User: The target is the Stage 0 sporulation protein A homolog from Bacillota.

Target sequence: MSKSILIVDDQKGVRRLLEELFRKEGFSVIAAVDGLEAIKKNIESNPDLILMDMKMPNMNGLEASEQILTNDKEKLIVMMTAYGEMEIVKEALEIGVKKCITKPFDIMELKDMVENLLVS

Starting binder: DASLSPEDERELRRILRRHRPIFQEARKSKEKRRRFFRYANSLFSSGYESDRELSDEATSLLRIALRLIYRFDSSDEEEISDEALEEAMREVFA

Co-folded model of the target and the binder:
Amino acid sequence: MSKSILIVDDQKGVRRLLEELFRKEGFSVIAAVDGLEAIKKNIESNPDLILMDMKMPNMNGLEASEQILTNDKEKLIVMMTAYGEMEIVKEALEIGVKKCITKPFDIMELKDMVENLLVS
Amino acid sequence: DASLSPEDERELRRILRRHRPIFQEARKSKEKRRRFFRYANSLFSSGYESDRELSDEATSLLRIALRLIYRFDSSDEEEISDEALEEAMREVFA
């Protein structure tokens, strides 16, 4: 049974890239365009990991992560943040986000990080 | 082959023209395809937060690079034909 990943990013190209990347590695992949949709899809599908972009319209990644973690403290969330957002990184880790990766990053480093977190 | 919308066909041709030299190098060998991947990843990293138009083009390039690696790097043949390259690119836009 394959592990599942929820990809949350408002950029269509990023969503398609990450969906293809993780599906090729054998993961089941769901996508959301913002934090509100991420909360809904987390409830509907209970993914093993959420890859959450910070900057999105409607509801940002920190807000969505906080709501998700309030209802499920063990949810595995990796947040993608911009350079220079150290206060946001500190807050994300304090609320229970597992890891933050700072943009710009190598797409293969992201892949390896996610895979390592899902290996048990 | 899968038919593309006129807009997707135009975008495919634009990307081919803009990046023709690196596509022609990527046809030649596994090493050149890995160099193309690194180039596309560098563009993706540069554009992700600062330039959404560059980010969209870079994600297309990165998807193409990955398809070339996954499809052709286990092949007995080192060089990819122009036709095979274009077929892989069409799949990205389909």

All structures and binding effects here are computed, not measured.

Quick sanity check on the binder edits p.Ser55Tyr, p.Leu62Ser and p.Arg63Asn: gain, loss, or wash?

Advisor: A large predicted loss. In the binder's third helix, Ser55 hydrogen-bonds to target Gln11, Leu62 rests against target Leu17 and Ile107, and Arg63 forms a salt bridge with target Glu20. The candidate cannot be placed reliably on the target. Losing both hydrophobic contact and a charge pair could explain that, though no single edit can be blamed. The starting binder remains the working design.

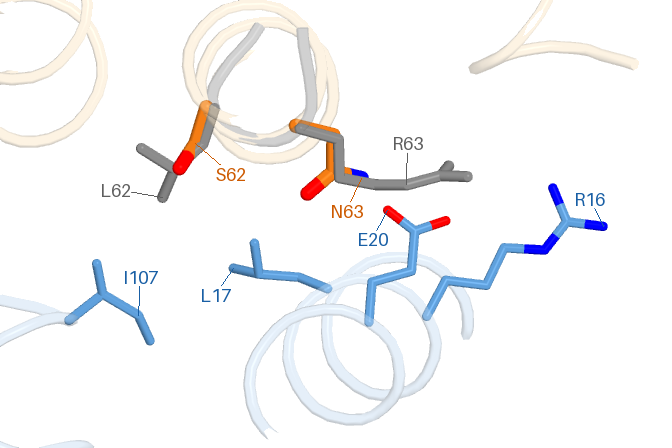
Edits p.Arg63Asn and p.Leu62Ser are laid onto the earlier pose, with old side chains gray, new ones orange, and target Arg16, Leu17, Glu20 and Ile107 blue. Only one of the repeated predictions is pictured each time, with dashes for its possible hydrogen bonds; the discussion ignores those that don't recur across predictions.

User: Tell me whether p.Arg52Leu with p.Leu66Arg affects binding.

Advisor: It seems to: predicted binding weakens sharply. Binder Arg52 originally pairs with target Asp10, while Leu66 grazes target Leu17 and Leu21. The candidate has no dependable pose, perhaps because it removes a salt bridge while putting a charge beside hydrophobic residues. Neither edit is kept.

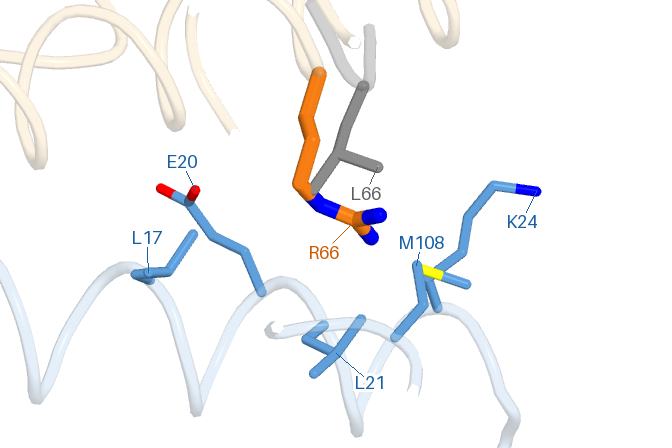
Edit p.Leu66Arg is shown with target Leu17, Glu20, Leu21, Lys24 and Met108.

User: Characterise the effect of p.Phe44Trp, p.Thr59Val and p.Leu62Met on binding.

Advisor: Favourable: predicted binding improves. In the binder's second helix, Phe44 touches target Leu17 and Ile107, whereas the larger Trp44 lies against target Lys103 and Phe105. In the third helix, Val59 replaces a hydroxyl with a methyl, plausibly suiting nonpolar target Gly13 and Val14. Binder Met62 keeps target Leu17 but loses Ile107.

The pose also shifts. The hydrogen bond to the target's Phe105 backbone passes from binder Ser45 to Asn41, binder Leu66 settles against target Glu20 and Leu21, and binder Tyr48 loses its hydrogen bond to target Asp9. The credit cannot be divided, and all three edits enter the working design.

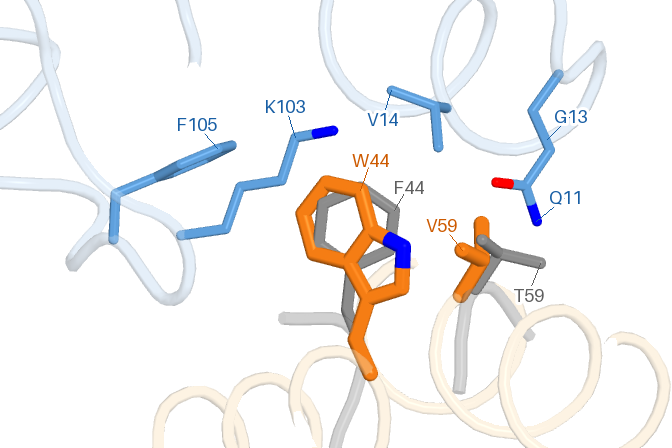
Edits p.Phe44Trp and p.Thr59Val appear with target Gly13, Val14, Lys103 and Phe105, the old binder laid onto the new pose.

User: Quick check on p.Tyr48Arg, p.Val59Ile and p.Arg63Lys: gain, loss, or wash?

Advisor: A heavy loss, as modelled. Binder Tyr48 only brushes target Ala82 and Lys103, Val59 sits against target Gly13 and Val14, and Arg63 pairs with target Glu20. No trustworthy pose emerges afterwards. Arginine might repel target Lys103, or isoleucine might crowd the target helix, but the effects cannot be separated. The working design stands.

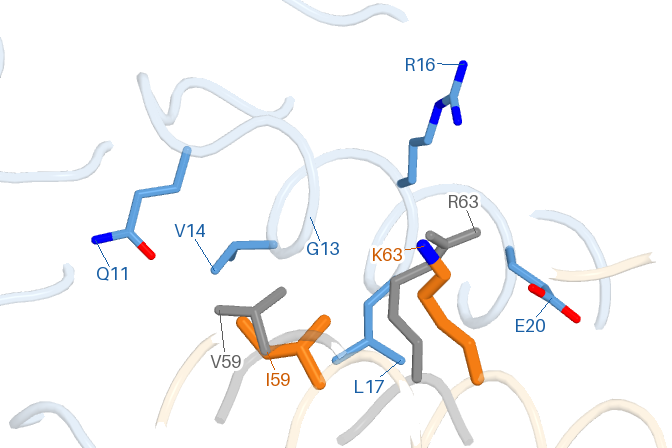
Edits p.Arg63Lys and p.Val59Ile are shown with target Gly13, Val14, Arg16, Leu17 and Glu20.

User: Does p.Arg63Gln alone affect binding?

Advisor: It seems to: predicted binding weakens. Binder Arg63 lies along target Arg16 and Leu17 and bridges to Glu20, while the shorter, neutral glutamine retains only Leu17. This suggests that arginine's salt bridge and packing outweigh any repulsion from target Arg16. Arginine stays.

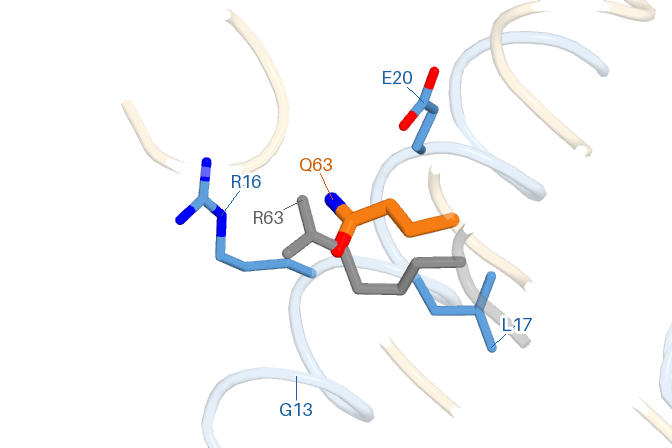
Edit p.Arg63Gln is shown with target Gly13, Arg16, Leu17 and Glu20.

User: Characterise the effect of p.Arg63Lys by itself.

Advisor: Strongly unfavourable: modelled binding suffers badly. Lysine keeps the positive charge, yet the candidate has no reliable pose, so charge alone appears insufficient. Arginine's longer reach and broad guanidinium group may matter for meeting target Glu20, although the contacts don't explain why lysine fares worse than glutamine. The edit is dropped.

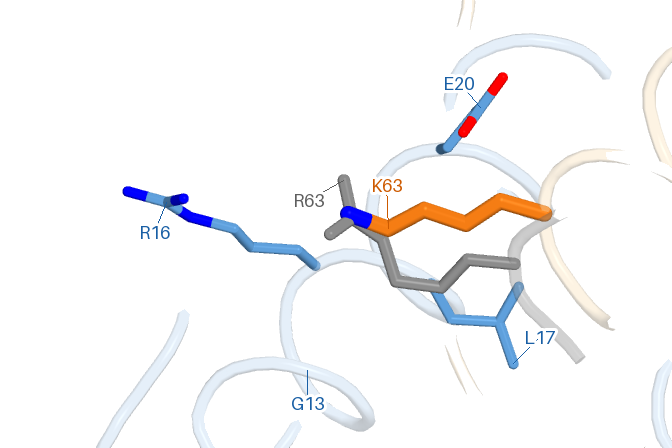
Edit p.Arg63Lys is shown with target Gly13, Arg16, Leu17 and Glu20.

User: Is p.Ser45His with p.Arg63Ile a gain, a loss, or a wash?

Advisor: A predicted loss. Binder Ser45 touches target Pro104. His45 also reaches target Phe105 and hydrogen-bonds to its backbone, but binder Asn41 loses its own bond there. Ile63 preserves packing against target Arg16 and Leu17 without the Glu20 salt bridge. That missing bridge is a plausible cause, as with glutamine, though histidine's share is unknown. Neither edit carries forward.

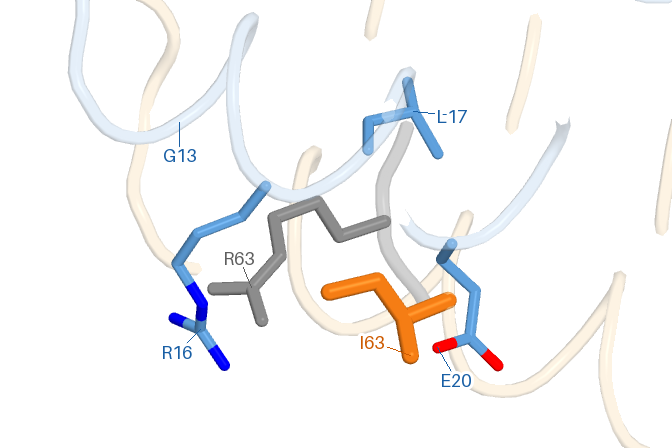
Edit p.Arg63Ile is shown with target Gly13, Arg16, Leu17 and Glu20.

User: Tell me whether p.Val59Thr with p.Ile69Asp affects binding.

Advisor: Apparently so: computed binding weakens. Binder Thr59 keeps target Gly13 but trades Val14 for Leu17. Binder Ile69 has no lasting contact, whereas Asp69 forms a salt bridge with target Lys24. The pose shifts, separating binder Phe37 from target Ile107 and breaking the hydrogen bonds from binder Asn41 and Tyr70 to target Phe105 and Glu25, respectively. The new bridge seems not to repay those losses, and both edits are discarded.

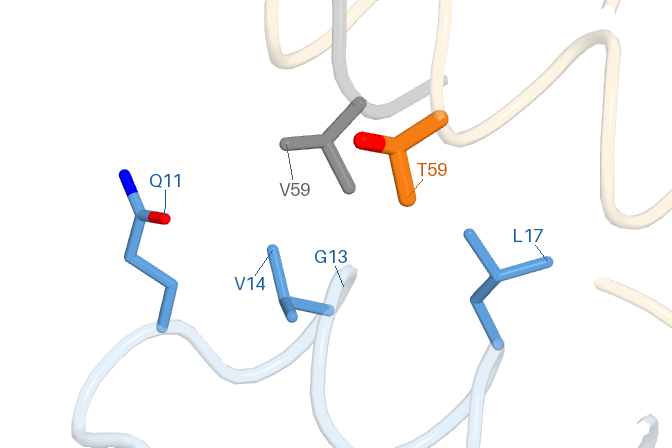
Edit p.Val59Thr is shown with target Gln11, Gly13, Val14 and Leu17.

User: Characterise the effect of p.Phe72Ala.

Advisor: Strongly favourable: predicted binding improves greatly. Position 72 lies in a binder loop, and neither side chain holds a contact with the target. Elsewhere, binder Trp44 and Met62 both gain packing against target Ile107, while Leu66 loses target Glu20. Removing the bulky ring may let the helices seat better, but the contacts offer only this indirect explanation. Ala72 joins the working design.

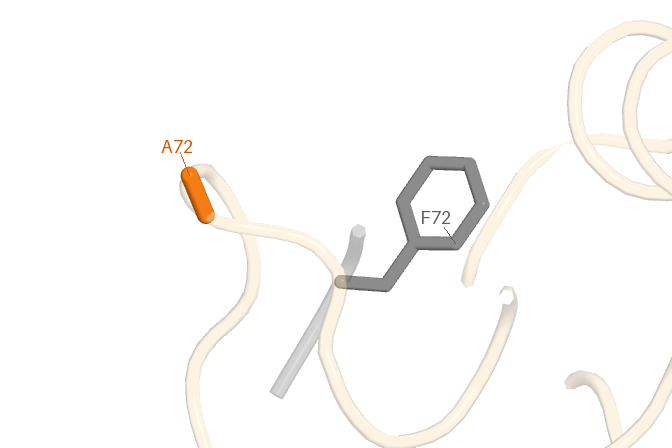
Edit p.Phe72Ala is shown with the old binder laid onto the new pose and no target residue near enough to draw.

User: Quick sanity check on p.Ser45Phe and p.Ser55Ala: gain, loss, or wash?

Advisor: A predicted gain. Binder Ser45 touches only target Pro104, while Phe45 covers both Pro104 and Phe105, whose rings suit an aromatic neighbour. Binder position 55 has no persistent contact before or after, though alanine generally favours a helix. Either edit could contribute, and both are kept.

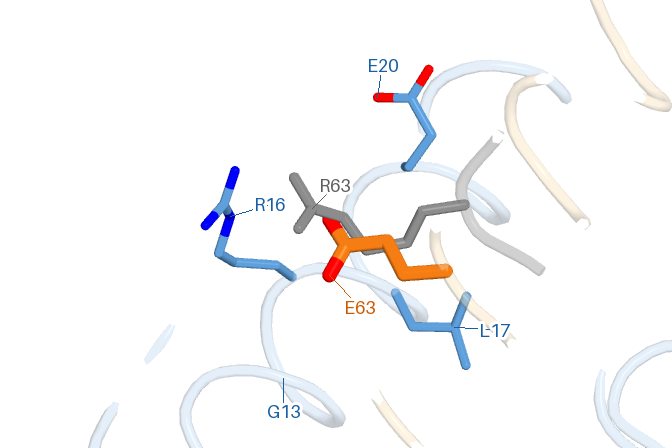
Edit p.Arg63Glu is shown with target Gly13, Arg16, Leu17 and Glu20.

User: Before those two edits are added, does combining p.Trp44Val, p.Tyr48Asn and p.Arg63Glu affect binding?

Advisor: It seems to: predicted binding falls steeply. Binder Trp44 spans target Lys103, Pro104, Phe105 and Ile107, and Tyr48 leans on target Lys103 and Pro104. Smaller side chains probably leave that surface uncovered, while Glu63 would face the like-charged target Glu20. No convincing pose remains to tell these causes apart. None is kept, so the working design proceeds with Phe45 and Ala55.

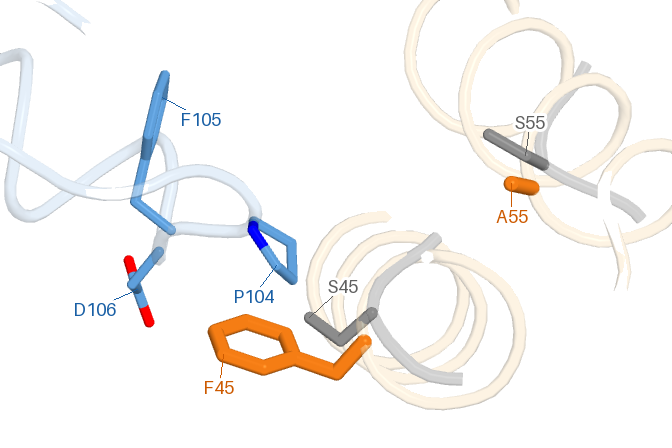
Edits p.Ser45Phe and p.Ser55Ala are shown with target Pro104, Phe105 and Asp106.

User: Characterise the effect of p.Phe45Met, p.Arg67Lys and p.Ile69Glu.

Advisor: Neutral: predicted binding is about the same. Binder Met45 covers target Pro104 and Phe105 as phenylalanine does, and Lys67 preserves the salt bridge to target Glu20. Glu69 gains contact with target Lys24, but binder Tyr70 loses target Lys24 and Glu25, and Trp44 loses target Lys103. These changes may offset one another or simply matter little. The working design is unchanged.

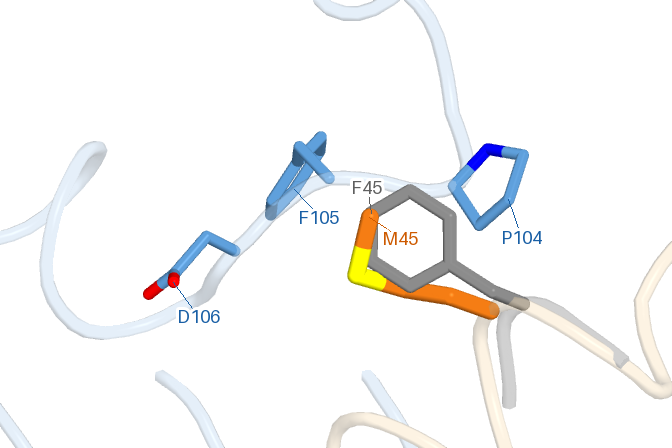
Edit p.Phe45Met is shown with target Pro104, Phe105 and Asp106.

User: And p.Arg67Lys alone: gain, loss, or wash?

Advisor: A predicted wash. Binder Arg67 forms a salt bridge with target Glu20, which lysine only skims here. That bridge therefore looks dispensable, perhaps because binder Arg63 engages the same glutamate. The working design retains Arg67.

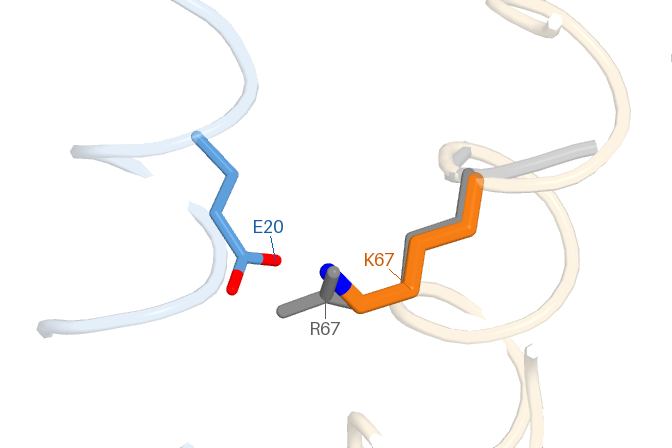
Edit p.Arg67Lys is shown with target Glu20.

User: Tell me whether p.Arg52Pro affects binding.

Advisor: It doesn't appear to in the predictions. Binder Arg52 pairs with target Asp10 in the starting design but has no stable partner in the working design, and neither does proline. Proline often disrupts helices, but may be tolerated this early in the third helix. It is not adopted.

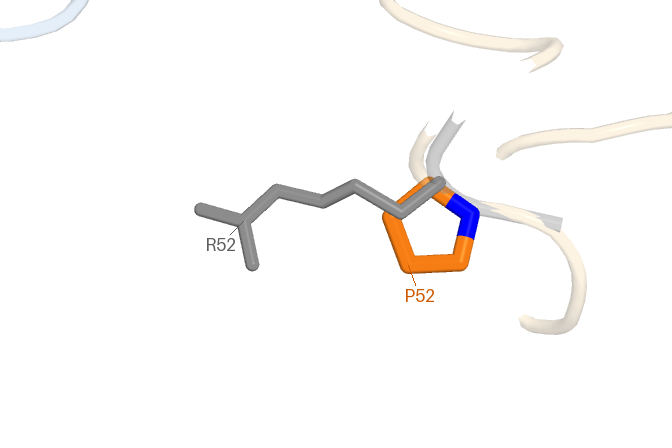
Edit p.Arg52Pro is shown with no target residue near enough to draw.

User: Characterise the effect of p.Asp73Glu.

Advisor: Neutral: modelled binding is essentially unaltered. This binder loop position keeps its negative charge, and neither side chain consistently reaches the target, so the extra length presumably has little to act on. Asp73 stays.

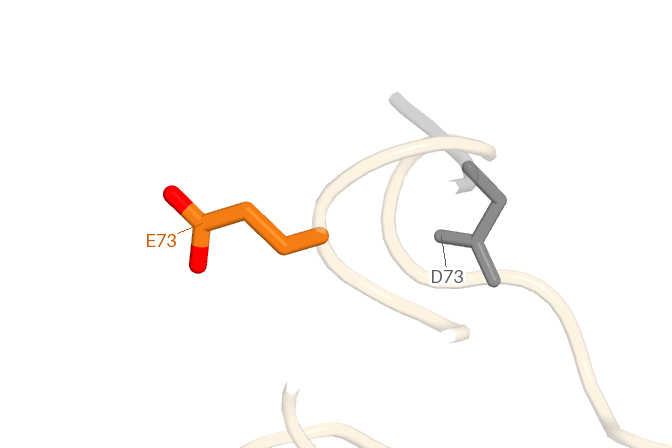
Edit p.Asp73Glu is shown with the old binder laid onto the new pose and no target residue within drawing range.

User: Quick check on p.Tyr70Leu: gain, loss, or wash?

Advisor: A wash, as computed. Binder Tyr70 rests on target Lys24 and hydrogen-bonds to Glu25. Leucine keeps the packing but has no hydroxyl for the bond. Binder Phe37 gains contact with target Leu17, and Leu66 with target Lys24, which may compensate. Tyr70 stays.

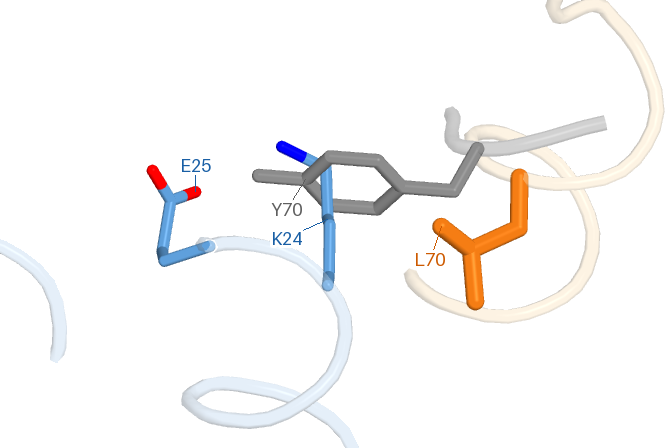
Edit p.Tyr70Leu is shown with target Lys24 and Glu25.

User: Which design is best overall, and what does this target want from a binder?

Advisor: The best carries p.Phe44Trp, p.Ser45Phe, p.Ser55Ala, p.Thr59Val, p.Leu62Met and p.Phe72Ala. It is predicted to bind far better than the starting design, with a confidently modelled interface.

Final sequence: DASLSPEDERELRRILRRHRPIFQEARKSKEKRRRFFRYANSLWFSGYESDRELADEAVSLMRIALRLIYRADSSDEEEISDEALEEAMREVFA

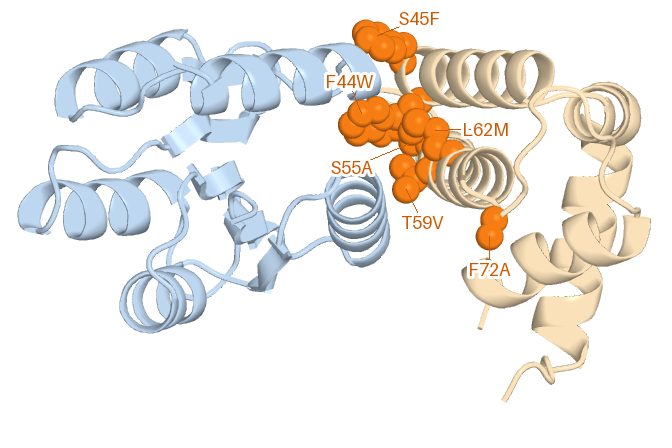
The whole final complex shows the target in pale blue and the binder in pale orange, with side chains that differ from the start as orange spheres.

The predictions favour broad hydrophobic coverage from two binder helices. On one, aromatic Trp44, Phe45 and Tyr48 cover the target loop from Lys103 to Phe105, with methionine apparently tolerated at 45. Binder Phe37 meets target Ile107 and Met108, and Asn41 hydrogen-bonds to the backbone of target Phe105 and Ile107. On the other helix, nonpolar Val59, Met62 and Leu66 cover target Gly13, Val14, Leu17, Leu21 and Ile107.

They also favour arginine at binder position 63, paired with target Glu20, and a small alanine over phenylalanine at loop position 72. Binder positions 52, 67, 70 and 73 tolerate the single edits tried. The predictions argue against replacing Arg63, even with lysine. Less certainly, because those edits come in combinations, they disfavour shrinking the aromatics at 44 and 48 or putting polar or charged side chains at 59, 62 and 66.